# Substitutions in a minibinder against a Kangiella amidohydrolase family protein

A tryptophan, flanked by aliphatic side chains and a helix rich in acidic residues, marks the binding site on this target, a nicotinamide-nucleotide amidohydrolase family protein from Kangiella. Its partner here is a helical minibinder of 63 residues. All structures and outcomes below are model predictions, not experimental measurements.

Target sequence: MVVTAESCTGGMISAACTNLAGSSQWFDRAFITYSNNAKHEMLGVPMELIEAAGAVSMDVVKSMAKGAYNRAGKGKRIAIAVSGIAGPDGGSEDKPVGTVWFGYAHALGAGAHKLVFAGNRVQVRQQTVEKALELIDSLIEDFA

Starting binder: SEEELEKIDDMRDQIYKIMLQVLKERNNEQGSGEIKKAIKEVEERYRRHRRRRRRRLLEEEEQ

In silico complex, binder last:
Amino acid sequence: MVVTAESCTGGMISAACTNLAGSSQWFDRAFITYSNNAKHEMLGVPMELIEAAGAVSMDVVKSMAKGAYNRAGKGKRIAIAVSGIAGPDGGSEDKPVGTVWFGYAHALGAGAHKLVFAGNRVQVRQQTVEKALELIDSLIEDFA
Amino acid sequence: SEEELEKIDDMRDQIYKIMLQVLKERNNEQGSGEIKKAIKEVEERYRRHRRRRRRRLLEEEEQ
Repeated sequence: MVVTAESCTGGMISAACTNLAGSSQWFDRAFITYSNNAKHEMLGVPMELIEAAGAVSMDVVKSMAKGAYNRAGKGKRIAIAVSGIAGPDGGSEDKPVGTVWFGYAHALGAGAHKLVFAGNRVQVRQQTVEKALELIDSLIEDFA
Repeated sequence: SEEELEKIDDMRDQIYKIMLQVLKERNNEQGSGEIKKAIKEVEERYRRHRRRRRRRLLEEEEQ
């Protein structure tokens, strides 16, 4: 089963996953954790971690994925998390607009990776959905 | 098991269709060589997936 934890995409990944009839066979749930408080309250991401690393970071997105995995029952499952800066504001030199961290969690562990997308807010969010689907595709055979 | 493989096959079939849908939408808004190349790559992966799935079903019928 697939579980998502979304911030910058606001639910667009889960909407894409459920776009076709029969998606309930493989898609379970999504956590839409747009605020830092939501990340903590819904997924158990420590506030200290968000304060130290920022919401758009390796440690926070990995914590989001682990939190979603642990809250999605006990069956065979994967969790995918995204946290990023869609813009037009919110970027910095270290984390420019278009920065998105991707996290995953499954039975054997968790990981994360970063991409920086070009384009406006709409384009950054769309590319995030595309890459989230690729990450799901890469994990489902072994872990979902 | 054959049931687990069928579930994975169904899931992958849906994921490829969704990937093509989202890529084609972006290509319509701001078409580029890179997006078109990505679409072709996903289409080929999907064709290979369907061929492999069909071959497995034929082998099961022969058993």

Each mutant is made from the working design, the best binder so far, and compared with it. Substitutions are always in the binder.

## Ile18 to Met, Gln30 to Leu

Ile18 rests against target Ala16, Cys17, Leu20 and Leu133, while Gln30, in a loop, hydrogen-bonds to target Gln123. With Met and Leu there, is binding tightened or loosened?

Greatly loosened, the prediction says. Met18 trades target Cys17 and Leu133 for Asn19, and Leu30 cannot keep the hydrogen bond. Either loss could be responsible, and the starting design stays.

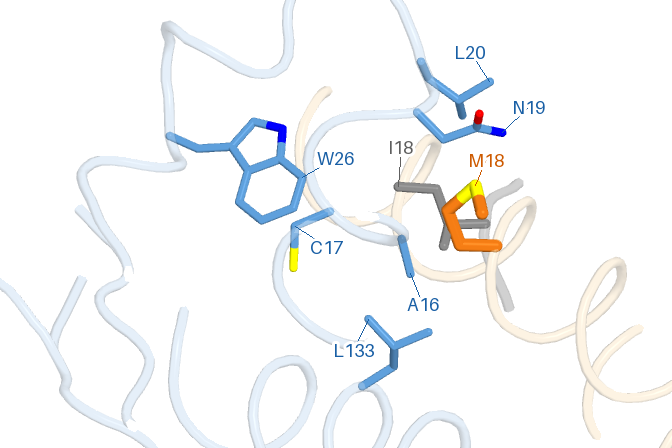
Ile18 to Met, with the old side chain gray, the new one orange, and target residues including Cys17, Leu20 and Leu133 blue. Throughout, dashed lines are the polar contacts of just the one model drawn; a bond that most other predictions lack is treated as absent in the text.

## Leu5 to Gln, Ile8 to Arg

Early in the first helix, Leu5 makes no lasting contact and Ile8 touches target Glu141. Does this mutant show enhanced affinity over the working design?

Yes, predicted affinity is enhanced, and both substitutions are kept. Gln5 grazes target Glu141, while Arg8 lies against Ile140 and Glu141. A positive charge may suit this acidic neighborhood, despite target Lys76 nearby.

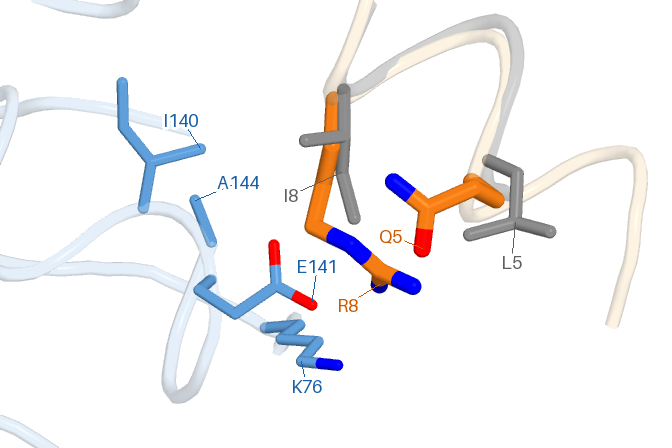
Ile8 to Arg and Leu5 to Gln, with target Lys76, Ile140 and Glu141.

## Ile18 to Leu, Arg26 to Met

Ile18 sits among target Ala16, Cys17, Leu20, Trp26 and Leu133. Binder Arg26 touches target Gln126 and forms a salt bridge with Glu130. Do Leu and Met make this a weaker binder?

Not weaker; it is predicted to be stronger, and becomes the working design. Leu18 keeps the same neighbors, Met26 lies along target Gln126 and Gln127, and binder Ile15 gains target Leu133, Ile136 and Asp137. Closer seating of the helix may outweigh the lost salt bridge.

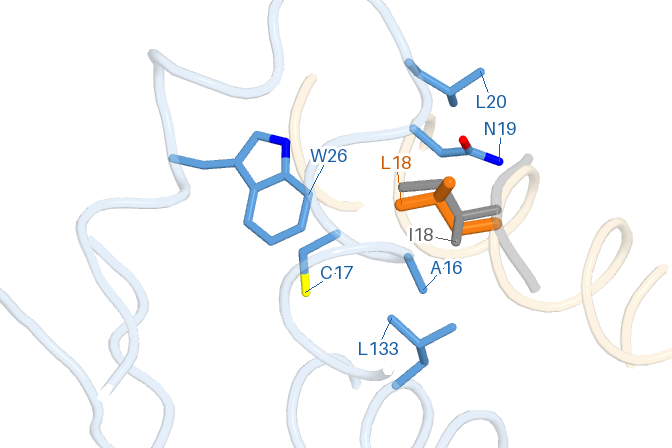
Ile18 to Leu, with target Ala16, Cys17, Leu20, Trp26 and Leu133.

## Met19 to Gln, Leu23 to Tyr

Midway along the interface, Met19 covers target Leu133 and Glu134, and Leu23 meets target Glu130. Does the mutant with Gln and Tyr outperform the working design?

No, it underperforms badly in the model and is dropped. Both new residues hydrogen-bond to target Glu130, but the Glu134 contact goes, as does the salt bridge from binder Arg45 to target Asp137. Exposed hydrogen bonds compete with water and may not repay these losses.

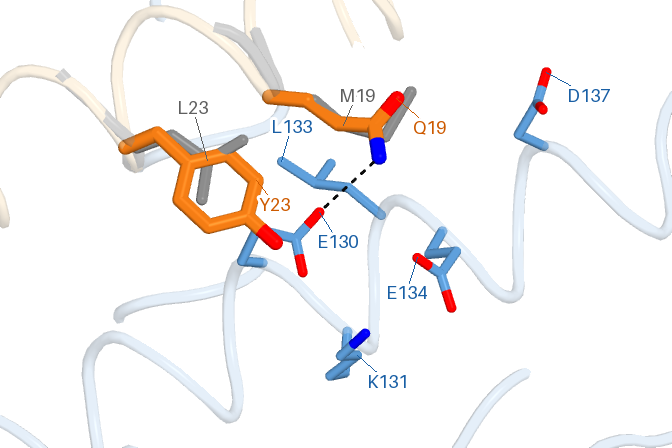
Met19 to Gln and Leu23 to Tyr, with target Glu130, Leu133 and Glu134.

## Glu4 to Lys, Gln30 to Met

Glu4 has no settled contact, while Gln30 hydrogen-bonds to target Gln123. Are Lys and Met likely to hurt the interaction?

Yes, they are expected to hurt it, and neither is kept. Lys4 also finds no partner, and Met30 touches target Gln123 without the hydrogen bond. That loss is a plausible cost, though the charge reversal could contribute.

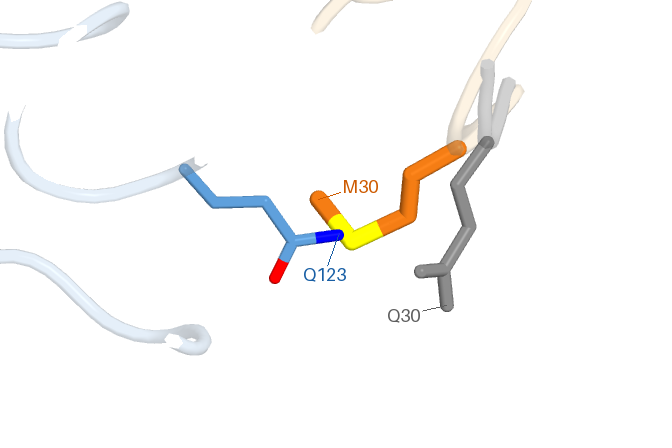
Gln30 to Met, beside target Gln123.

## Glu4 to Gln, Arg12 to Tyr

Glu4 remains outside the interface, whereas Arg12 pairs with target Asp137 and Glu141 and leans on Ile140. With Gln and Tyr, is binding tightened or loosened?

Sharply loosened, by the look of the prediction, so the mutant is discarded. It cannot be placed reliably on the target, leaving its contacts unknown. Losing the arginine's salt bridges is the likeliest cause.

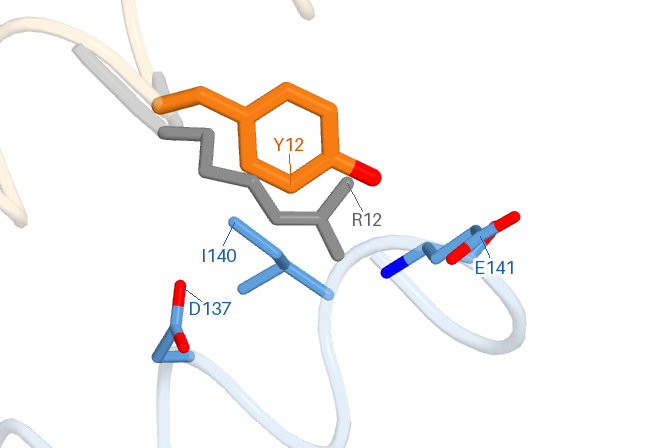
Arg12 to Tyr, with target Asp137, Ile140 and Glu141.

## Leu18 to His, Gln30 to Thr

Leu18 occupies the nonpolar patch around target Leu20 and Trp26, and Gln30 bonds to target Gln123. Do His and Thr bring enhanced affinity?

No, computed affinity is greatly diminished, and the working design stands. No trustworthy bound arrangement emerges. Histidine's polar ring probably suits the patch poorly, though Thr30 may share the blame.

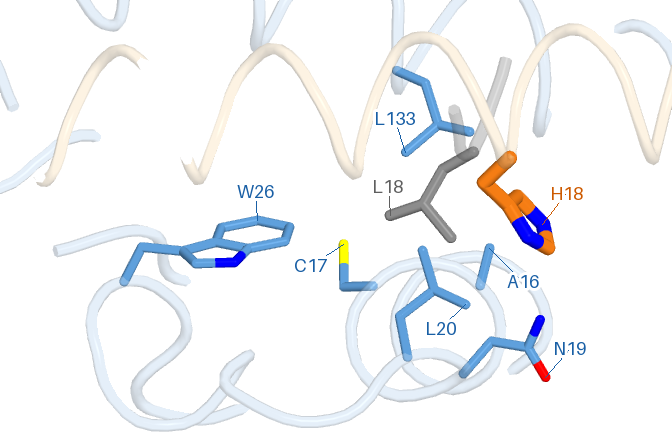
Leu18 to His, with target Cys17, Leu20, Trp26 and Leu133.

## Arg8 to Ile, Met11 to Ala

Arg8 touches target Ile140 and Glu141, and Met11 spans target Trp26 and Ile140. Might Ile and Ala make the binder weaker?

Not weaker, just about equivalent in the prediction, so the working design is retained. Ile8 keeps the same neighbors, Ala11 reaches only target Trp26, and binder Tyr16 gains a hydrogen bond to target Asp137. Either these long side chains are dispensable or opposing effects cancel.

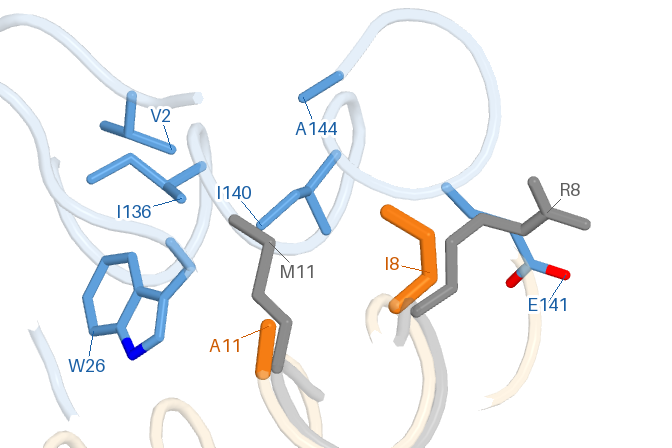
Arg8 to Ile and Met11 to Ala, with target Trp26, Ile140 and Glu141.

## Leu18 to Ile, Met26 to Ile

Leu18 contacts the patch containing target Trp26, while binder Met26 lies on target Gln126 and Gln127. Does the double isoleucine mutant outperform the working design?

No, it is predicted to underperform and is set aside. Ile26 keeps both glutamine contacts, but Ile18 misses the tryptophan, and binder Ile15 loses target Leu133 and Asp137. Branching close to the backbone may seat the helix less snugly.

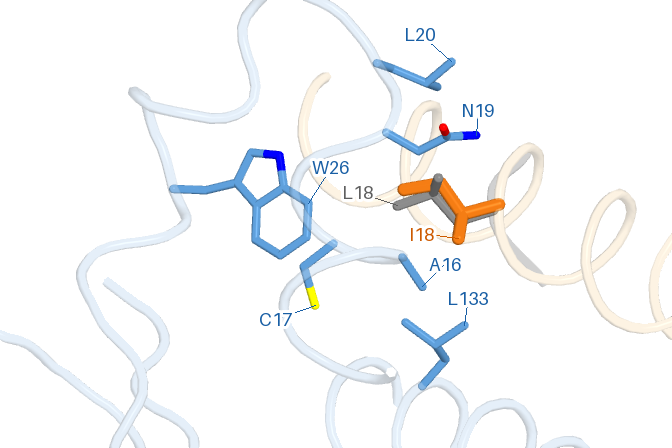
Leu18 to Ile, with target Leu20, Trp26 and Leu133.

## Met11 to Ile, Leu23 to Arg

Met11 touches target Trp26 and Ile140, and Leu23 rests on target Glu130. Are Ile and Arg likely to hurt the interaction?

Yes, severely in the model, and both are rejected. Ile11 adds target Phe143, and Arg23 forms salt bridges with target Glu130 and Glu134 but approaches Lys131. Meanwhile binder Gln14 loses target Leu20 and Ala21, and binder Arg12 loses target Glu141. The new contacts seem to come at the expense of established ones.

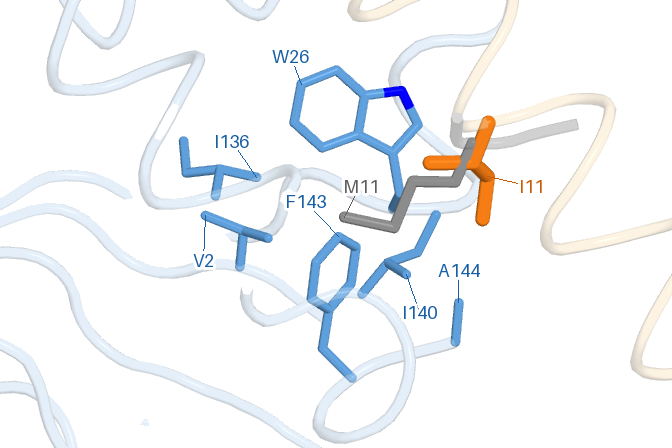
Met11 to Ile, with target Trp26, Ile140 and Phe143.

## Gln14 to Arg, Val22 to Ile

Gln14 touches target Leu20 and hydrogen-bonds to Trp26 and the Ala21 backbone. Val22 meets target Glu130. With Arg and Ile, does binding tighten or loosen?

Modelled binding loosens, so neither stays. Ile22 adds target Val129, but Arg14 keeps only the backbone bond. Glutamine's amide both donates and accepts hydrogen bonds, whereas arginine's side chain only donates, which may explain the lost bond to tryptophan.

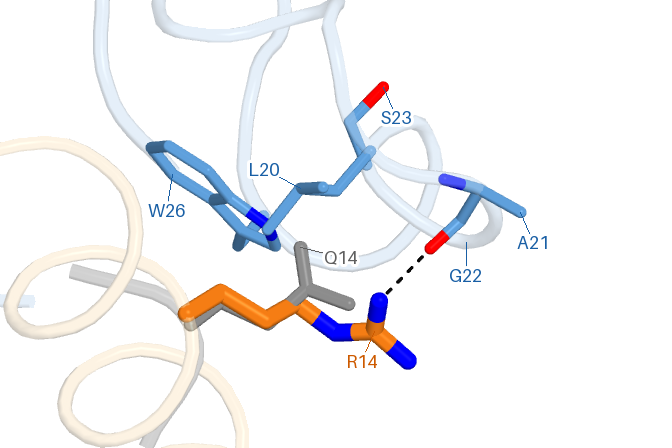
Gln14 to Arg, with target Leu20, Ala21 and Trp26.

## Glu29 to Tyr, Gln30 to His

Where the first helix ends, Glu29 hydrogen-bonds to target Gln126, and Gln30 to target Gln123. Does the mutant with Tyr and His show enhanced affinity?

Yes, computed affinity is enhanced, and this becomes the working design. Tyr29 hydrogen-bonds to target Asn120 and lies against Val122 and Gln123, which His30 also touches. The rings' broader coverage plausibly more than replaces the old bonds.

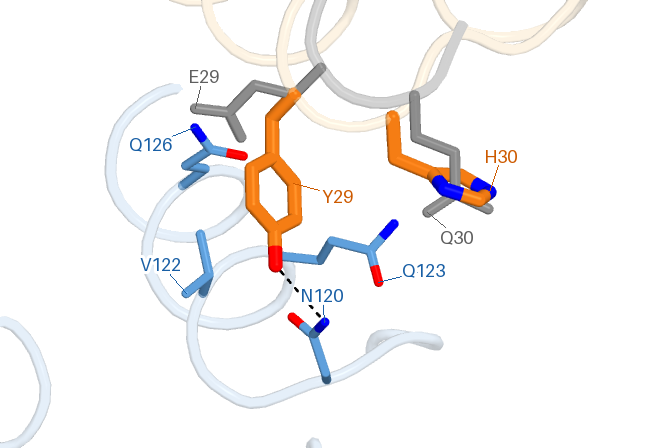
Glu29 to Tyr and Gln30 to His, with target Asn120, Val122, Gln123 and Gln126.

## Arg12 to Glu, Met19 to Lys

Arg12 holds target Asp137 by a salt bridge and a backbone hydrogen bond. Met19 covers target Leu133, Glu134 and Asp137. Would Glu and Lys make a weaker binder?

Yes, a far weaker one by prediction, and it is dropped. Lys19 forms its own salt bridge with target Asp137, but Glu12 brings negative charge beside that residue and Glu141. Repulsion probably dominates.

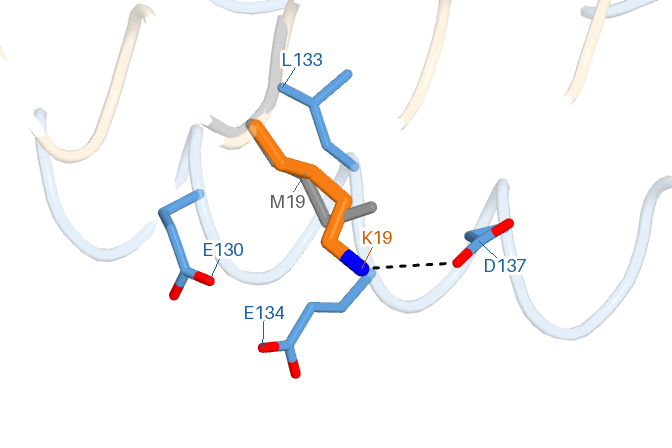
Met19 to Lys, with target Leu133, Glu134 and Asp137.

## Arg12 to Glu, Tyr16 to Trp

Arg12 pairs with target Asp137, which binder Tyr16 only brushes. Does the mutant with Glu and Trp outperform the working design?

No, it underperforms by a wide computed margin and is not kept. Trp16 hydrogen-bonds to target Asp137, yet Glu12 again faces Asp137 and Glu141. Glu12 is common to this setback and the previous one, strengthening the case for repulsion without isolating it.

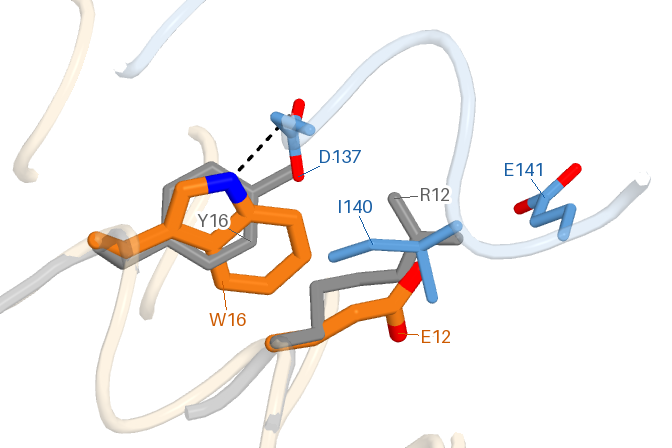
Arg12 to Glu and Tyr16 to Trp, with target Asp137, Ile140 and Glu141.

## Met11 to Trp, Met26 to Arg

Met11 contacts target Trp26, Ile140 and Ala144, while binder Met26 lies along target Gln126, Gln127 and Glu130. Are Trp and Arg likely to hurt the interaction?

Yes, the model suggests they do, so both methionines remain. Arg26 regains its salt bridge with target Glu130, and Trp11 exchanges target Ile140 for Gln25 and Phe143. Binder Gln14 loses its bond to target Ala21, hinting that the bulky ring nudges the helix aside.

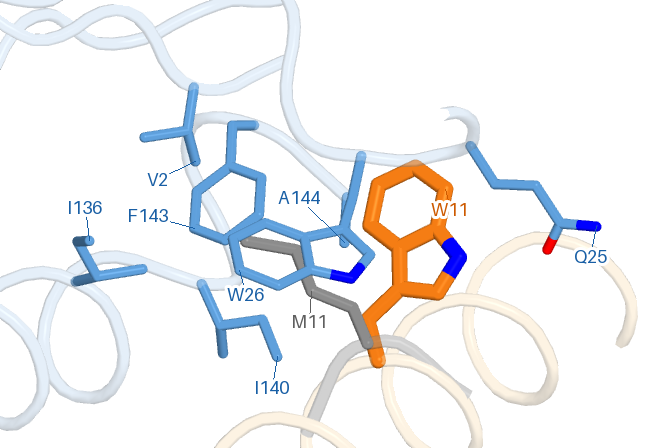
Met11 to Trp, with target Gln25, Trp26, Ile140 and Phe143.

## Val22 to Ala, Tyr29 to Glu

Val22 touches target Val129 and Glu130, and Tyr29 engages target Asn120, Val122 and Gln123. With Ala and Glu, is binding tightened or loosened?

Loosened, according to the prediction, and the working design holds. Ala22 no longer reaches target Val129, and Glu29 merely skims target Gln126. Both cover less surface, which probably accounts for the decline.

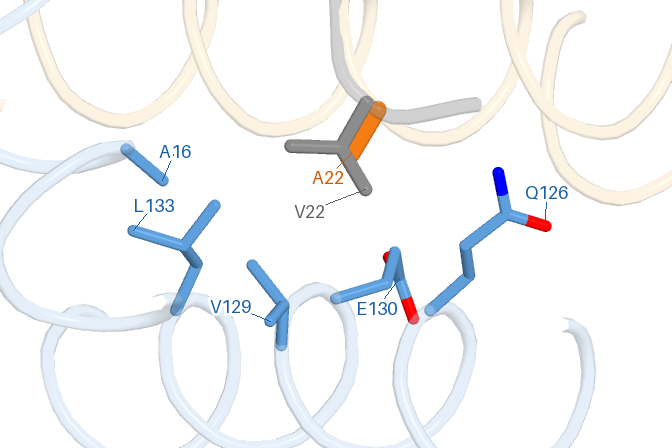
Val22 to Ala, with target Val129, Glu130 and Leu133.

## Tyr16 to Lys, Leu23 to Val

Tyr16 makes glancing contact with target Asp137, and Leu23 rests on target Glu130. Do Lys and Val give enhanced affinity?

No, predicted affinity is much diminished, and the mutant is discarded. The model finds no dependable binding position, and the modest original contacts do not explain so large an effect.

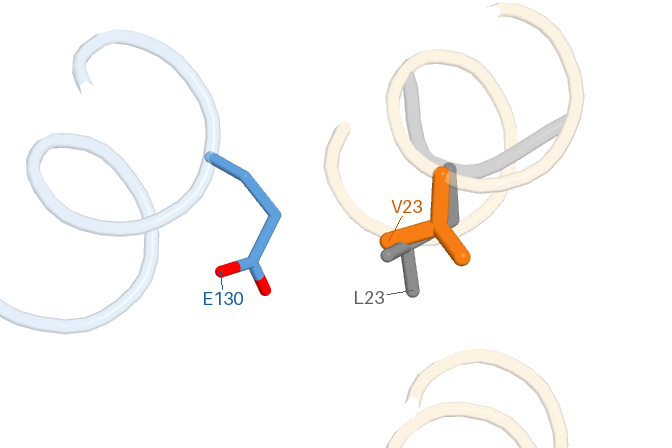
Leu23 to Val, beside target Glu130.

## The best design and what the target favors

The best design carries Leu5 to Gln, Ile8 to Arg, Ile18 to Leu, Arg26 to Met, Glu29 to Tyr and Gln30 to His. It is predicted to bind far better than the starting design.

Final binder: SEEEQEKRDDMRDQIYKLMLQVLKEMNNYHGSGEIKKAIKEVEERYRRHRRRRRRRLLEEEEQ

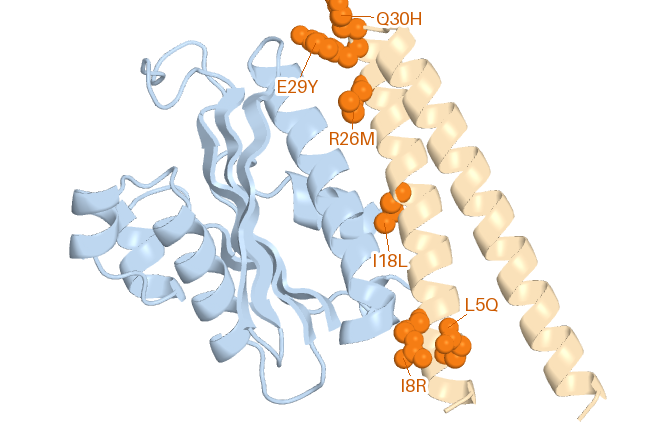
The final complex, with the target pale blue, the binder pale orange, and side chains that differ from the start as orange spheres.

Because the substitutions come in pairs, preferences at single positions are inferences. The predictions favor a long helix with a nonpolar center: Leu18 against target Ala16, Cys17, Leu20 and Trp26, supported by binder Ile15, Met19, Val22 and Leu23. Polar anchors appear to hold it in register, with the positive Arg12 at target Asp137, backed by Arg45 from the second helix, and the Gln14 amide between target Ala21 and Trp26. Toward the helix's end, they favor a flexible, uncharged Met26 and rings at positions 29 and 30 over target Gln123. Positions 8 and 11 tolerate Ile and Ala together, although mutants with Ile or Trp at 11 fare worse.

The predictions disfavor Glu or Tyr at binder position 12, Arg at 14, Met or His at 18, and polar or charged replacements at 19 and 23. Even on this acidic surface, a new salt bridge or hydrogen bond is not expected to help when existing packing or anchors are lost along the way.